The binder covered a largely helical face of a bacterial HPr family phosphocarrier protein, where two helices and a short loop presented hydrophobic side chains among polar and charged ones. The binder was a nanobody, numbered here sequentially along its chain rather than by an antibody scheme. All structures and effects on binding were computed, and none was measured.

Target sequence: MVSKTFTIQNKYGIHARPARLIVETAVQFKSEIHLAKNNEEIDAKSIMGILMLEASKGSELLIKCDGEDEKEALQHMTEVFEKISELTEWEEV

Starting nanobody: QVQLQESGGGLVQPGGSLRLSCAASGTPISSAYLGWYRQAPGKERELVASILSSGSTNYAESVEGRFTISRDNVKNTLYLQMNSLKPEDTAMYYCRDFWSDSWGQGTQVTVSS

A model of the two together, with the target as the first chain:
């Protein structure tokens, strides 16, 4: 298992569009992929699970990947989260 | 506005090869998160391959080792090299930009003797 923390930087956090990108990246990998916030852990392959985290700007997430492709999964998930944090206010609406 | 145009599909015998192209405009392909999808008759659209802005790639298990996704930043074009083609690879192939959720119109690949 590999993991990394990430702090949400974009104004509107993990709303429907970023959540879709997260799921669509996560489902590409055989590894189990989980996101944790404040002791709540959800399956990153579940759109409803991601939305239920209600991750806002400043939220600290733990990205956990466990499986045969766990390193590649963590790399891809990290890049997606970095892109999400770069979203400007007008790109989010 | 991101626009995507696929080409290079056609009829090929089993074991043959094709290279699909996806010309992109409205986004630098070097910074895009892109993928190839396919849809066979009566089936759902499925991811075949993806490439992140870093250049990291991922492949569906059914095509791994046979297909290669790549890009040409000068031509702003995404490619899918398809080798050792099988009848089950017959499908409409689409390119997609994940960030903008933009799709091309598709190009047909038919693998038949």
């Amino acid at each position: 298992m590999v993991s990394k923390t990430f702090t949400i930087q974009n104004k509107y956090g993990i709303h429907a569009r970023p959540a879709r990108l997260i799921v669509e990246t996560a489902v590409q990998f055989k590894s189990e992929i989980h996101l944790a916030k404040n002791n709540e852990e959800i399956d990153a392959k579940s759109i409803m699970g991601i939305l239920m985290l209600e991750a806002s700007k400043g939220s600290e997430l733990l990205i956990k990947c466990d499986g045969e492709d766990e390193k590649e999964a963590l790399q891809h998930m990290t890049e997606v989260f970095e892109k999400i944090s770069e979203l400007t206010e007008w790109e989010e609406v | 506005q991101v626009q995507l145009q696929e080409s290079g599909g056609g009829l090929v015998q089993p074991g043959g090869s094709l290279r699909l192209s996806c010309a992109a405009s409205g986004t630098p392909i070097s910074s895009a998160y892109l993928g190839w999808y396919r849809q066979a008759p009566g089936k759902e659209r499925e991811l075949v391959a993806s490439i992140l802005s870093s250049g990291s790639t991922n492949y569906a298990e059914s095509v791994e080792g046979r297909f290669t996704i790549s890009r040409d930043n000068v031509k702003n074009t995404l490619y899918l090299q398809m080798n050792s083609l099988k009848p089950e690879d017959t499908a409409m192939y689409y390119c997609r930009d994940f960030w903008s959720d933009s799709w091309g119109q598709g190009t047909q690949v038919t693998v038949s003797s």

In the starting model, the nanobody's Y33, L47, S50 and N58 gathered around the target's Q28. CDR2 also lay along the target's Q75, H76 and E79, while W99 of CDR3 rested against the target's L21, V80 and K83. Salt bridges joined binder E61, R96 and D101 to target K30, E24 and R20, respectively. Each mutant was made from the best design so far, the working design, and compared with it.

Relative to the starting nanobody, S54->G in CDR2 left the predicted association about the same. The serine had hydrogen-bonded to the target's E79, which glycine only grazed, while binder S56 gained contact with target H76. That hydrogen bond seemed dispensable in this setting, and the serine stayed.

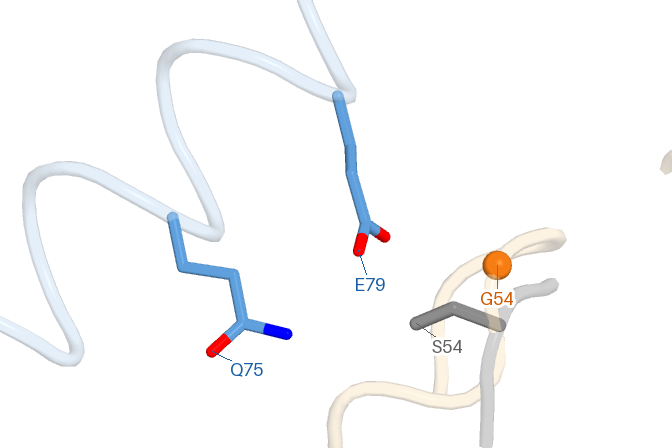
S54->G beside target Q75 and E79, with the old side chain gray, the new one orange and target residues blue. Here and below, any dashes link polar atoms that lie close in one sampled model; only those that persist from model to model count as bonds in the text.

Next came S50->G, also in CDR2, and predicted binding was greatly diminished. The serine had hydrogen-bonded to the target's Q28, and without it the nanobody could not be placed reliably. This suggested that the small hydroxyl side chain helped to fix the glutamine in the interface.

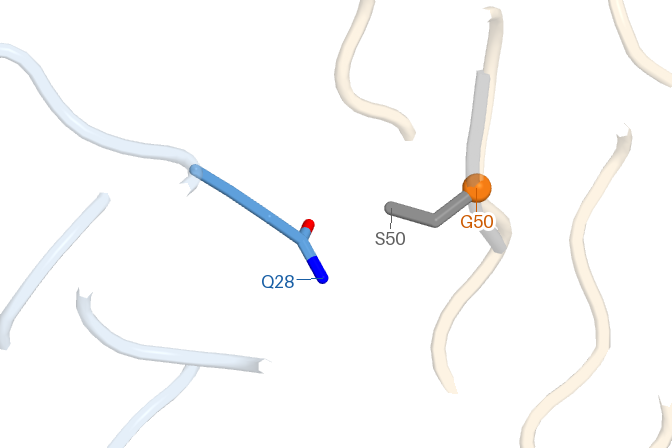
S50->G near target Q28, with the mutant laid onto the earlier pose.

The binder was then altered by Y33->F in CDR1, and its modelled grip loosened sharply. The tyrosine had made hydrogen bonds to the target's T25 and Q28, whereas the mutant found no convincing position. Phenylalanine keeps the ring and lacks only the hydroxyl, so those bonds were the likely loss.

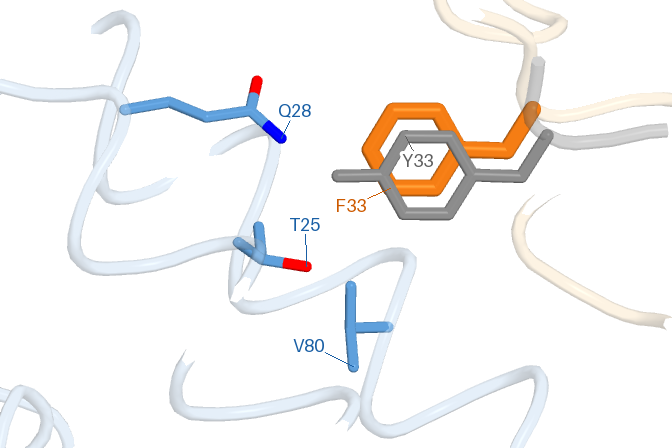
Y33->F with target T25, Q28 and V80.

The predicted grip of the Y33->P mutant loosened, though less drastically. Proline could offer nothing like tyrosine's hydrogen bonds to target T25 and Q28, and its placement was uncertain too. The contacts did not explain why it cost less than phenylalanine.

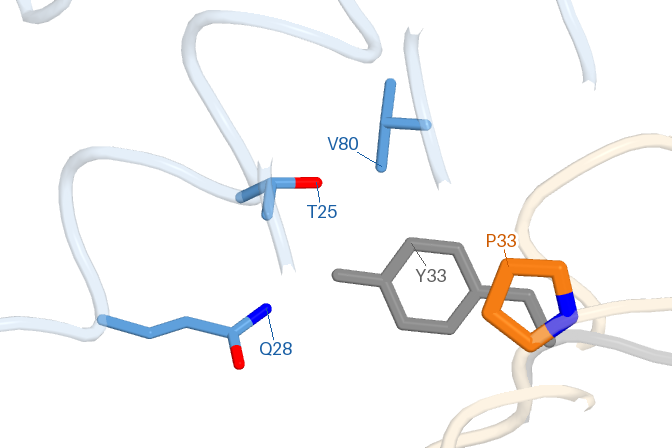
Y33->P near target T25, Q28 and V80, overlaid on the earlier pose.

With L52->R in CDR2, the nanobody was expected to bind far worse. Leucine had lain against the target's H76 and E79, and the arginine mutant had no dependable docking. Despite the nearby glutamate, a long, charged side chain apparently suited this spot poorly, so the starting sequence remained the working design.

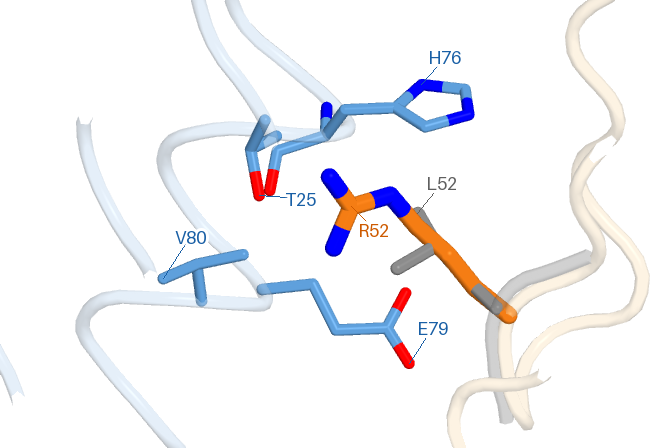
L52->R among target T25, H76, E79 and V80, overlaid on the earlier pose.

The CDR2 replacement N58->V strengthened the predicted association. Asparagine had hydrogen-bonded to the backbone of target Q28 and touched F29, while valine gave up the bond and nestled against both. Nearby, binder S56 moved its hydrogen bond from target Q75 to H76, and binder S54 picked up Q75. A compact nonpolar group plausibly made a better neighbor for the phenylalanine, and this mutant became the working design.

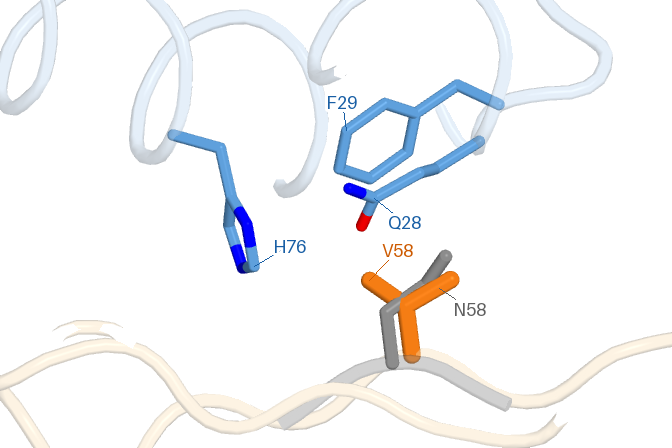
N58->V with target Q28, F29 and H76.

When V58->F + S100->G was examined, computed binding fell steeply. Valine had fitted against target Q28 and F29, the CDR3 serine had only brushed target R17, and the double mutant could not be docked with any certainty. The ring may have been too bulky, or glycine may have made the loop too flexible, but the two were not separated.

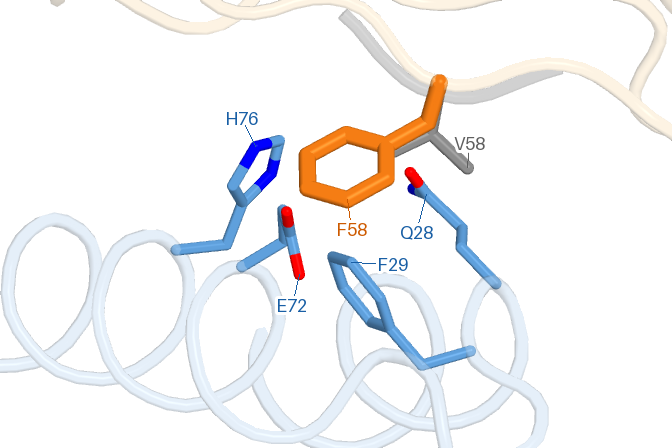
V58->F near target Q28, F29, E72 and H76, overlaid on the earlier pose.

Altering the binder by Y33->L greatly loosened its predicted grip. The hydrogen bonds to target T25 and Q28 disappeared, and the nanobody settled in a different orientation, with the leucine against target E24. The tyrosine therefore seemed to help set the binding geometry.

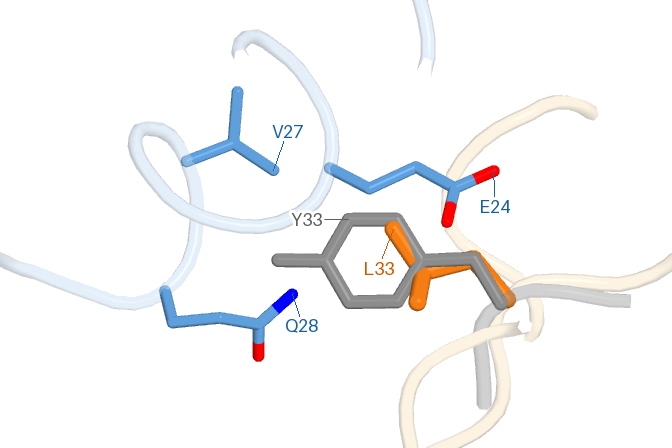
Y33->L with target E24, V27 and Q28, the old binder laid onto the new pose.

The modelled grip of the L52->I mutant tightened. Isoleucine met the same target residues as leucine, H76 and E79, but binder Y33 now also leaned on target L21 and T25, and the backbone of binder S54 formed a hydrogen bond to E79. Branching closer to the backbone may have seated the neighboring residues better. The replacement joined V58 in the working design.

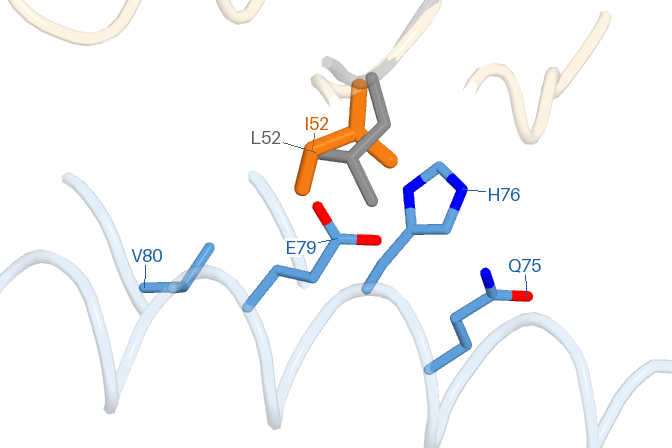
L52->I with target Q75, H76, E79 and V80.

Relative to that design, S56->G + R96->Y was predicted to bind better, even though contacts were lost. Glycine gave up serine's hydrogen bonds to target H76, and the new CDR3 tyrosine traded the salt bridge with target E24 for glancing contact with R17, R20 and E24. Binder Y33 also left target V80, and binder S54 lost its bond to Q75.

Removing a positive charge near the target's arginines may have helped, since R96 had sat close to R20 in the starting model. However, the contacts gave no clear explanation, and neither replacement was tried alone. Both were carried forward.

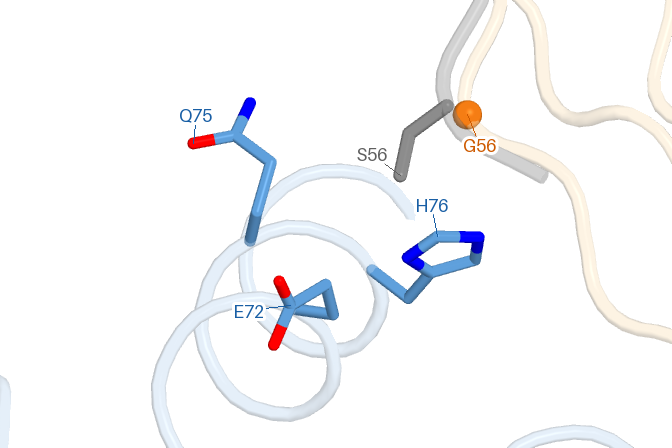
S56->G beside target E72, Q75 and H76.

In CDR3, W99->N severely weakened the computed association. The indole had spanned the target's L21, V80 and K83, and with asparagine no credible complex emerged. A short, polar side chain presumably could not cover the patch formed by the two aliphatic residues and the lysine's hydrocarbon stem.

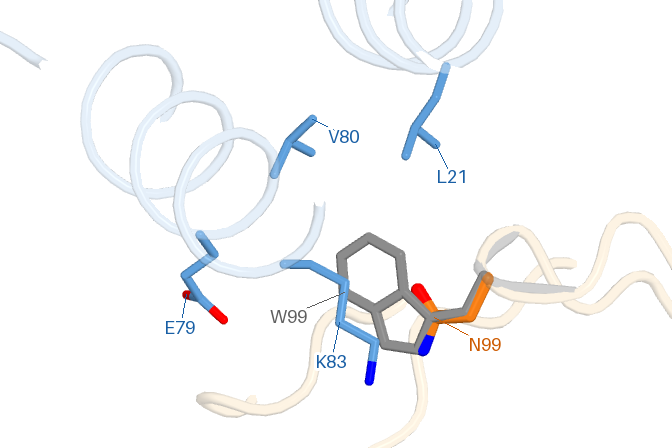
W99->N near target L21, E79, V80 and K83, overlaid on the earlier pose.

With I52->S, predicted binding was diminished. Serine still touched target H76 and now hydrogen-bonded to E79, as did binder S53, while binder Y33 exchanged its bond to target T25 for one to H76. The added polar contacts apparently did not make up for the lost nonpolar bulk and the altered tyrosine contacts.

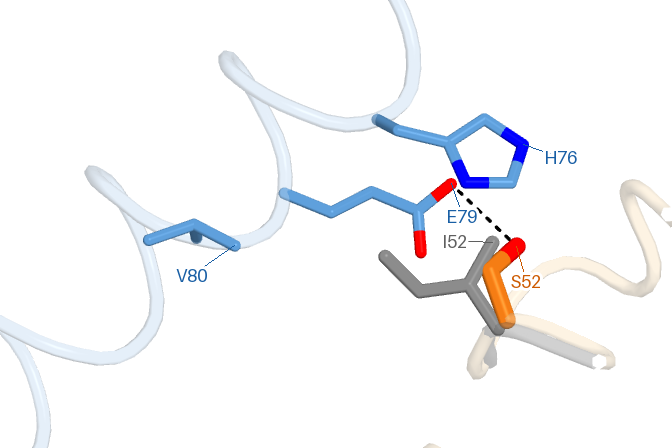
I52->S with target H76, E79 and V80.

The binder next received W99->K + S100->Q, and its modelled grip became much looser. Tryptophan had covered target L21, V80 and K83, serine had scarcely reached target R17, and the mutant's position was unresolved. Putting a lysine beside K83 in place of the ring was a plausible cause, although the glutamine could have contributed.

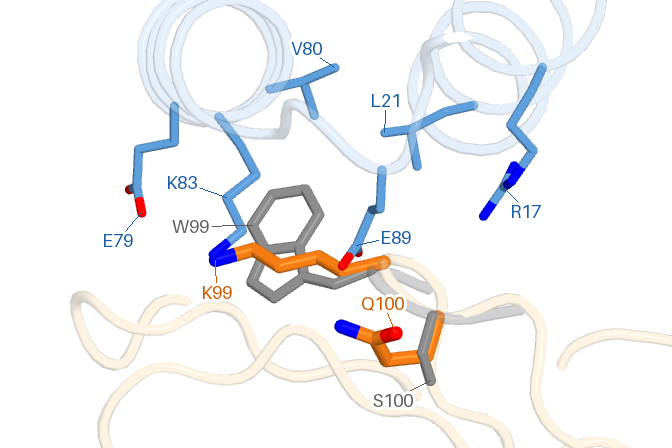
W99->K + S100->Q near target R17, L21, V80 and K83, overlaid on the earlier pose.

Y33->L was tried again in the current working design, and the predicted grip loosened greatly. By now the tyrosine lay against target L21 and T25 as well as hydrogen-bonding to T25 and Q28. With leucine there was no trustworthy binding mode, so the intervening replacements had apparently not made the tyrosine dispensable.

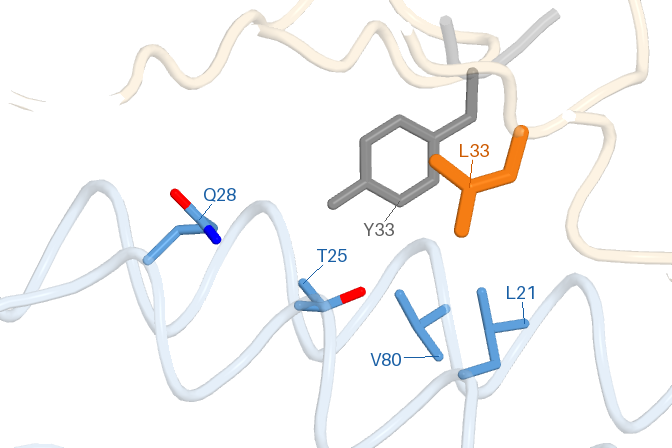
Y33->L with target L21, T25, Q28 and V80.

The I52->Y mutant was expected to bind far worse. Isoleucine had fitted against target H76 and E79, whereas tyrosine left the docking in doubt. Taken with arginine and serine, this pointed to a site with room for a medium-sized aliphatic group.

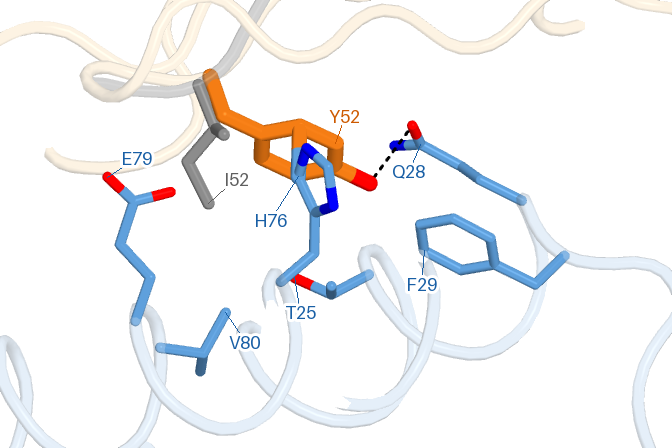
I52->Y among target T25, F29, H76, E79 and V80, overlaid on the earlier pose.

Relative to the working design, S54->E + F98->Q greatly weakened the predicted association. Position 54 lost its hydrogen bonds to target E79 and brought a negative charge close to target E82. In CDR3, F98 had lain against target L21 and E24, its backbone bonded to R17, while glutamine instead bonded to target T25 and Q28. Binder Y33 lost its own bond to T25. Charge repulsion, lost aromatic contact and competition with the tyrosine could each have played a part.

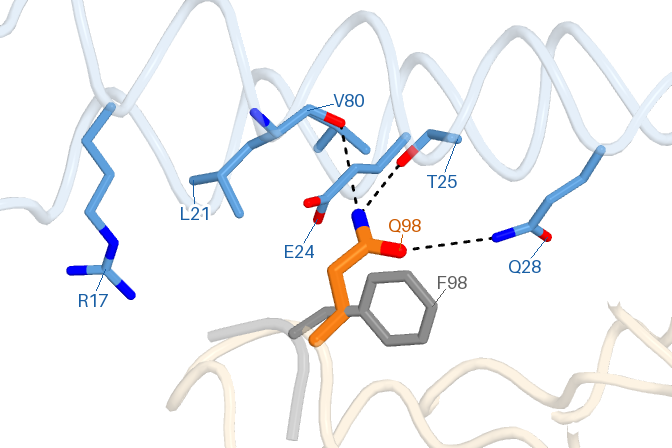
F98->Q with target R17, L21, E24, T25 and Q28.

S53->R in CDR2 was examined next, and computed binding declined. Serine had only skimmed target E79, whereas arginine reached a salt bridge with target E86. Binder S54 regained its bond to target Q75, but binder F98 lost contact with target L21. The new ion pair may have been worth less than that nonpolar contact.

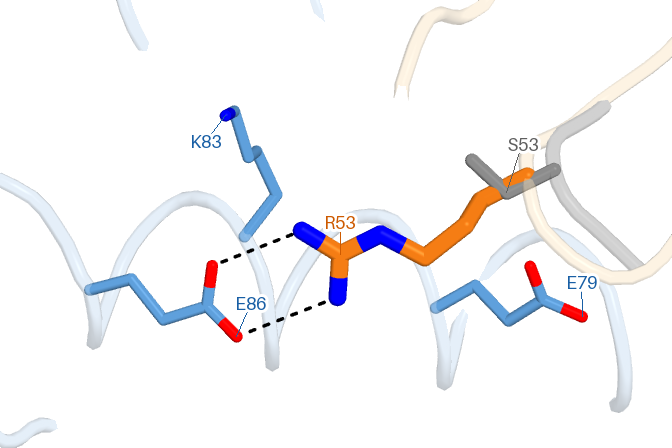
S53->R with target E79, K83 and E86.

Changing the binder by I52->L + W99->F loosened its predicted grip. Leucine kept the contacts with target H76 and E79. Phenylalanine still met target L21 and K83 and made a backbone hydrogen bond to R17, but it no longer reached V80, which binder Y33 now touched. The smaller ring covered less of the patch, though the pair could not show which replacement was responsible.

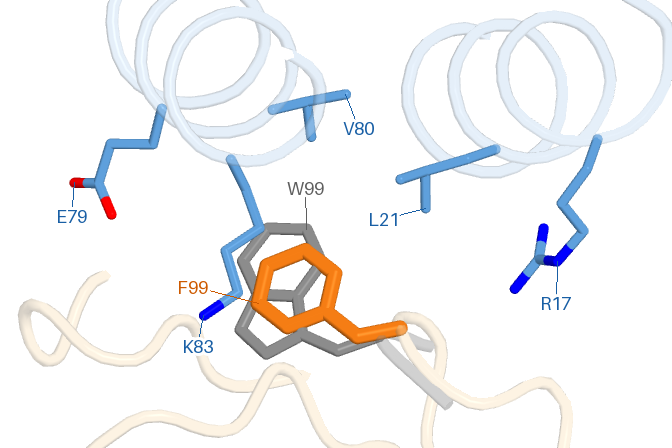
W99->F with target R17, L21, E79, V80 and K83.

The modelled grip also loosened with I52->L alone. Contact with target H76 and E79 persisted, but the backbone hydrogen bond from binder S54 to E79, which had arrived with isoleucine, was lost. This supported the preference for isoleucine and left the cost of phenylalanine at 99 uncertain.

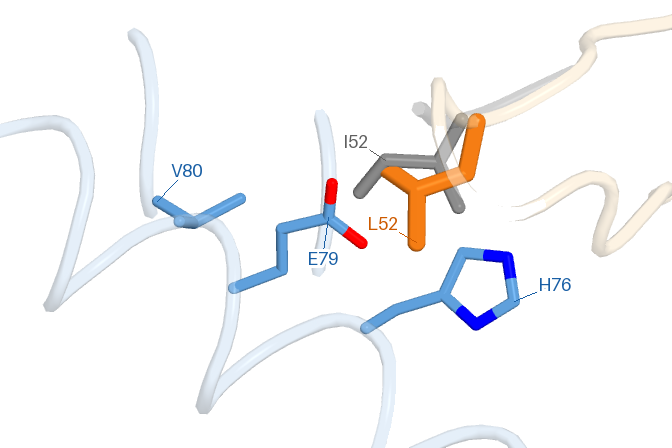
I52->L with target H76, E79 and V80.

The best design overall thus carried L52->I + S56->G + N58->V + R96->Y. It was predicted to bind far better than the starting nanobody, and its interface was modelled with confidence.

Final nanobody: QVQLQESGGGLVQPGGSLRLSCAASGTPISSAYLGWYRQAPGKERELVASIISSGGTVYAESVEGRFTISRDNVKNTLYLQMNSLKPEDTAMYYCYDFWSDSWGQGTQVTVSS

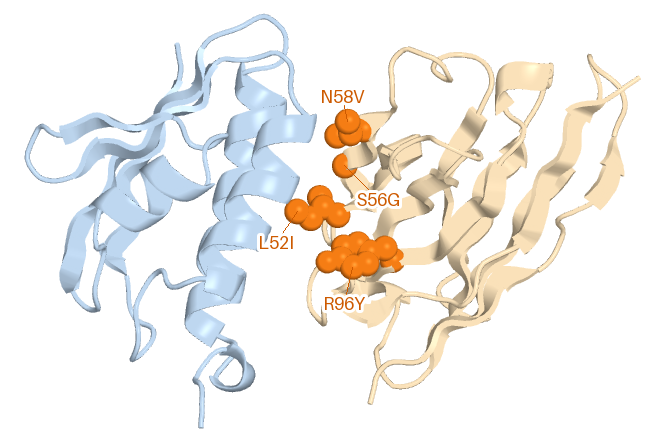
The final complex, with the target pale blue, the binder pale orange and the side chains that differ from the start as orange spheres.

For this target, the predictions favored a binder that engaged T25 and Q28 through a tyrosine at 33, with a serine at 50 also holding Q28. They favored compact aliphatic side chains in CDR2, namely isoleucine at 52 against target H76 and E79, and valine at 58 against target Q28 and F29. The target's L21, V80 and K83 were best served by tryptophan at 99, with binder F98 also covering L21. Glycine at 56 and tyrosine at 96 were favored as a pair, and the salt bridges from binder E61 and D101 to target K30 and R20 persisted without being tested.

The predictions argued against replacing Y33 or S50, putting a large or polar residue at 52, or exchanging W99 for a polar one, and more tentatively against an acid at 54 near the target's glutamates. An extra hydrogen bond or salt bridge was no guarantee of better predicted binding when the contacts of the binder's aromatic residues were disturbed along with it.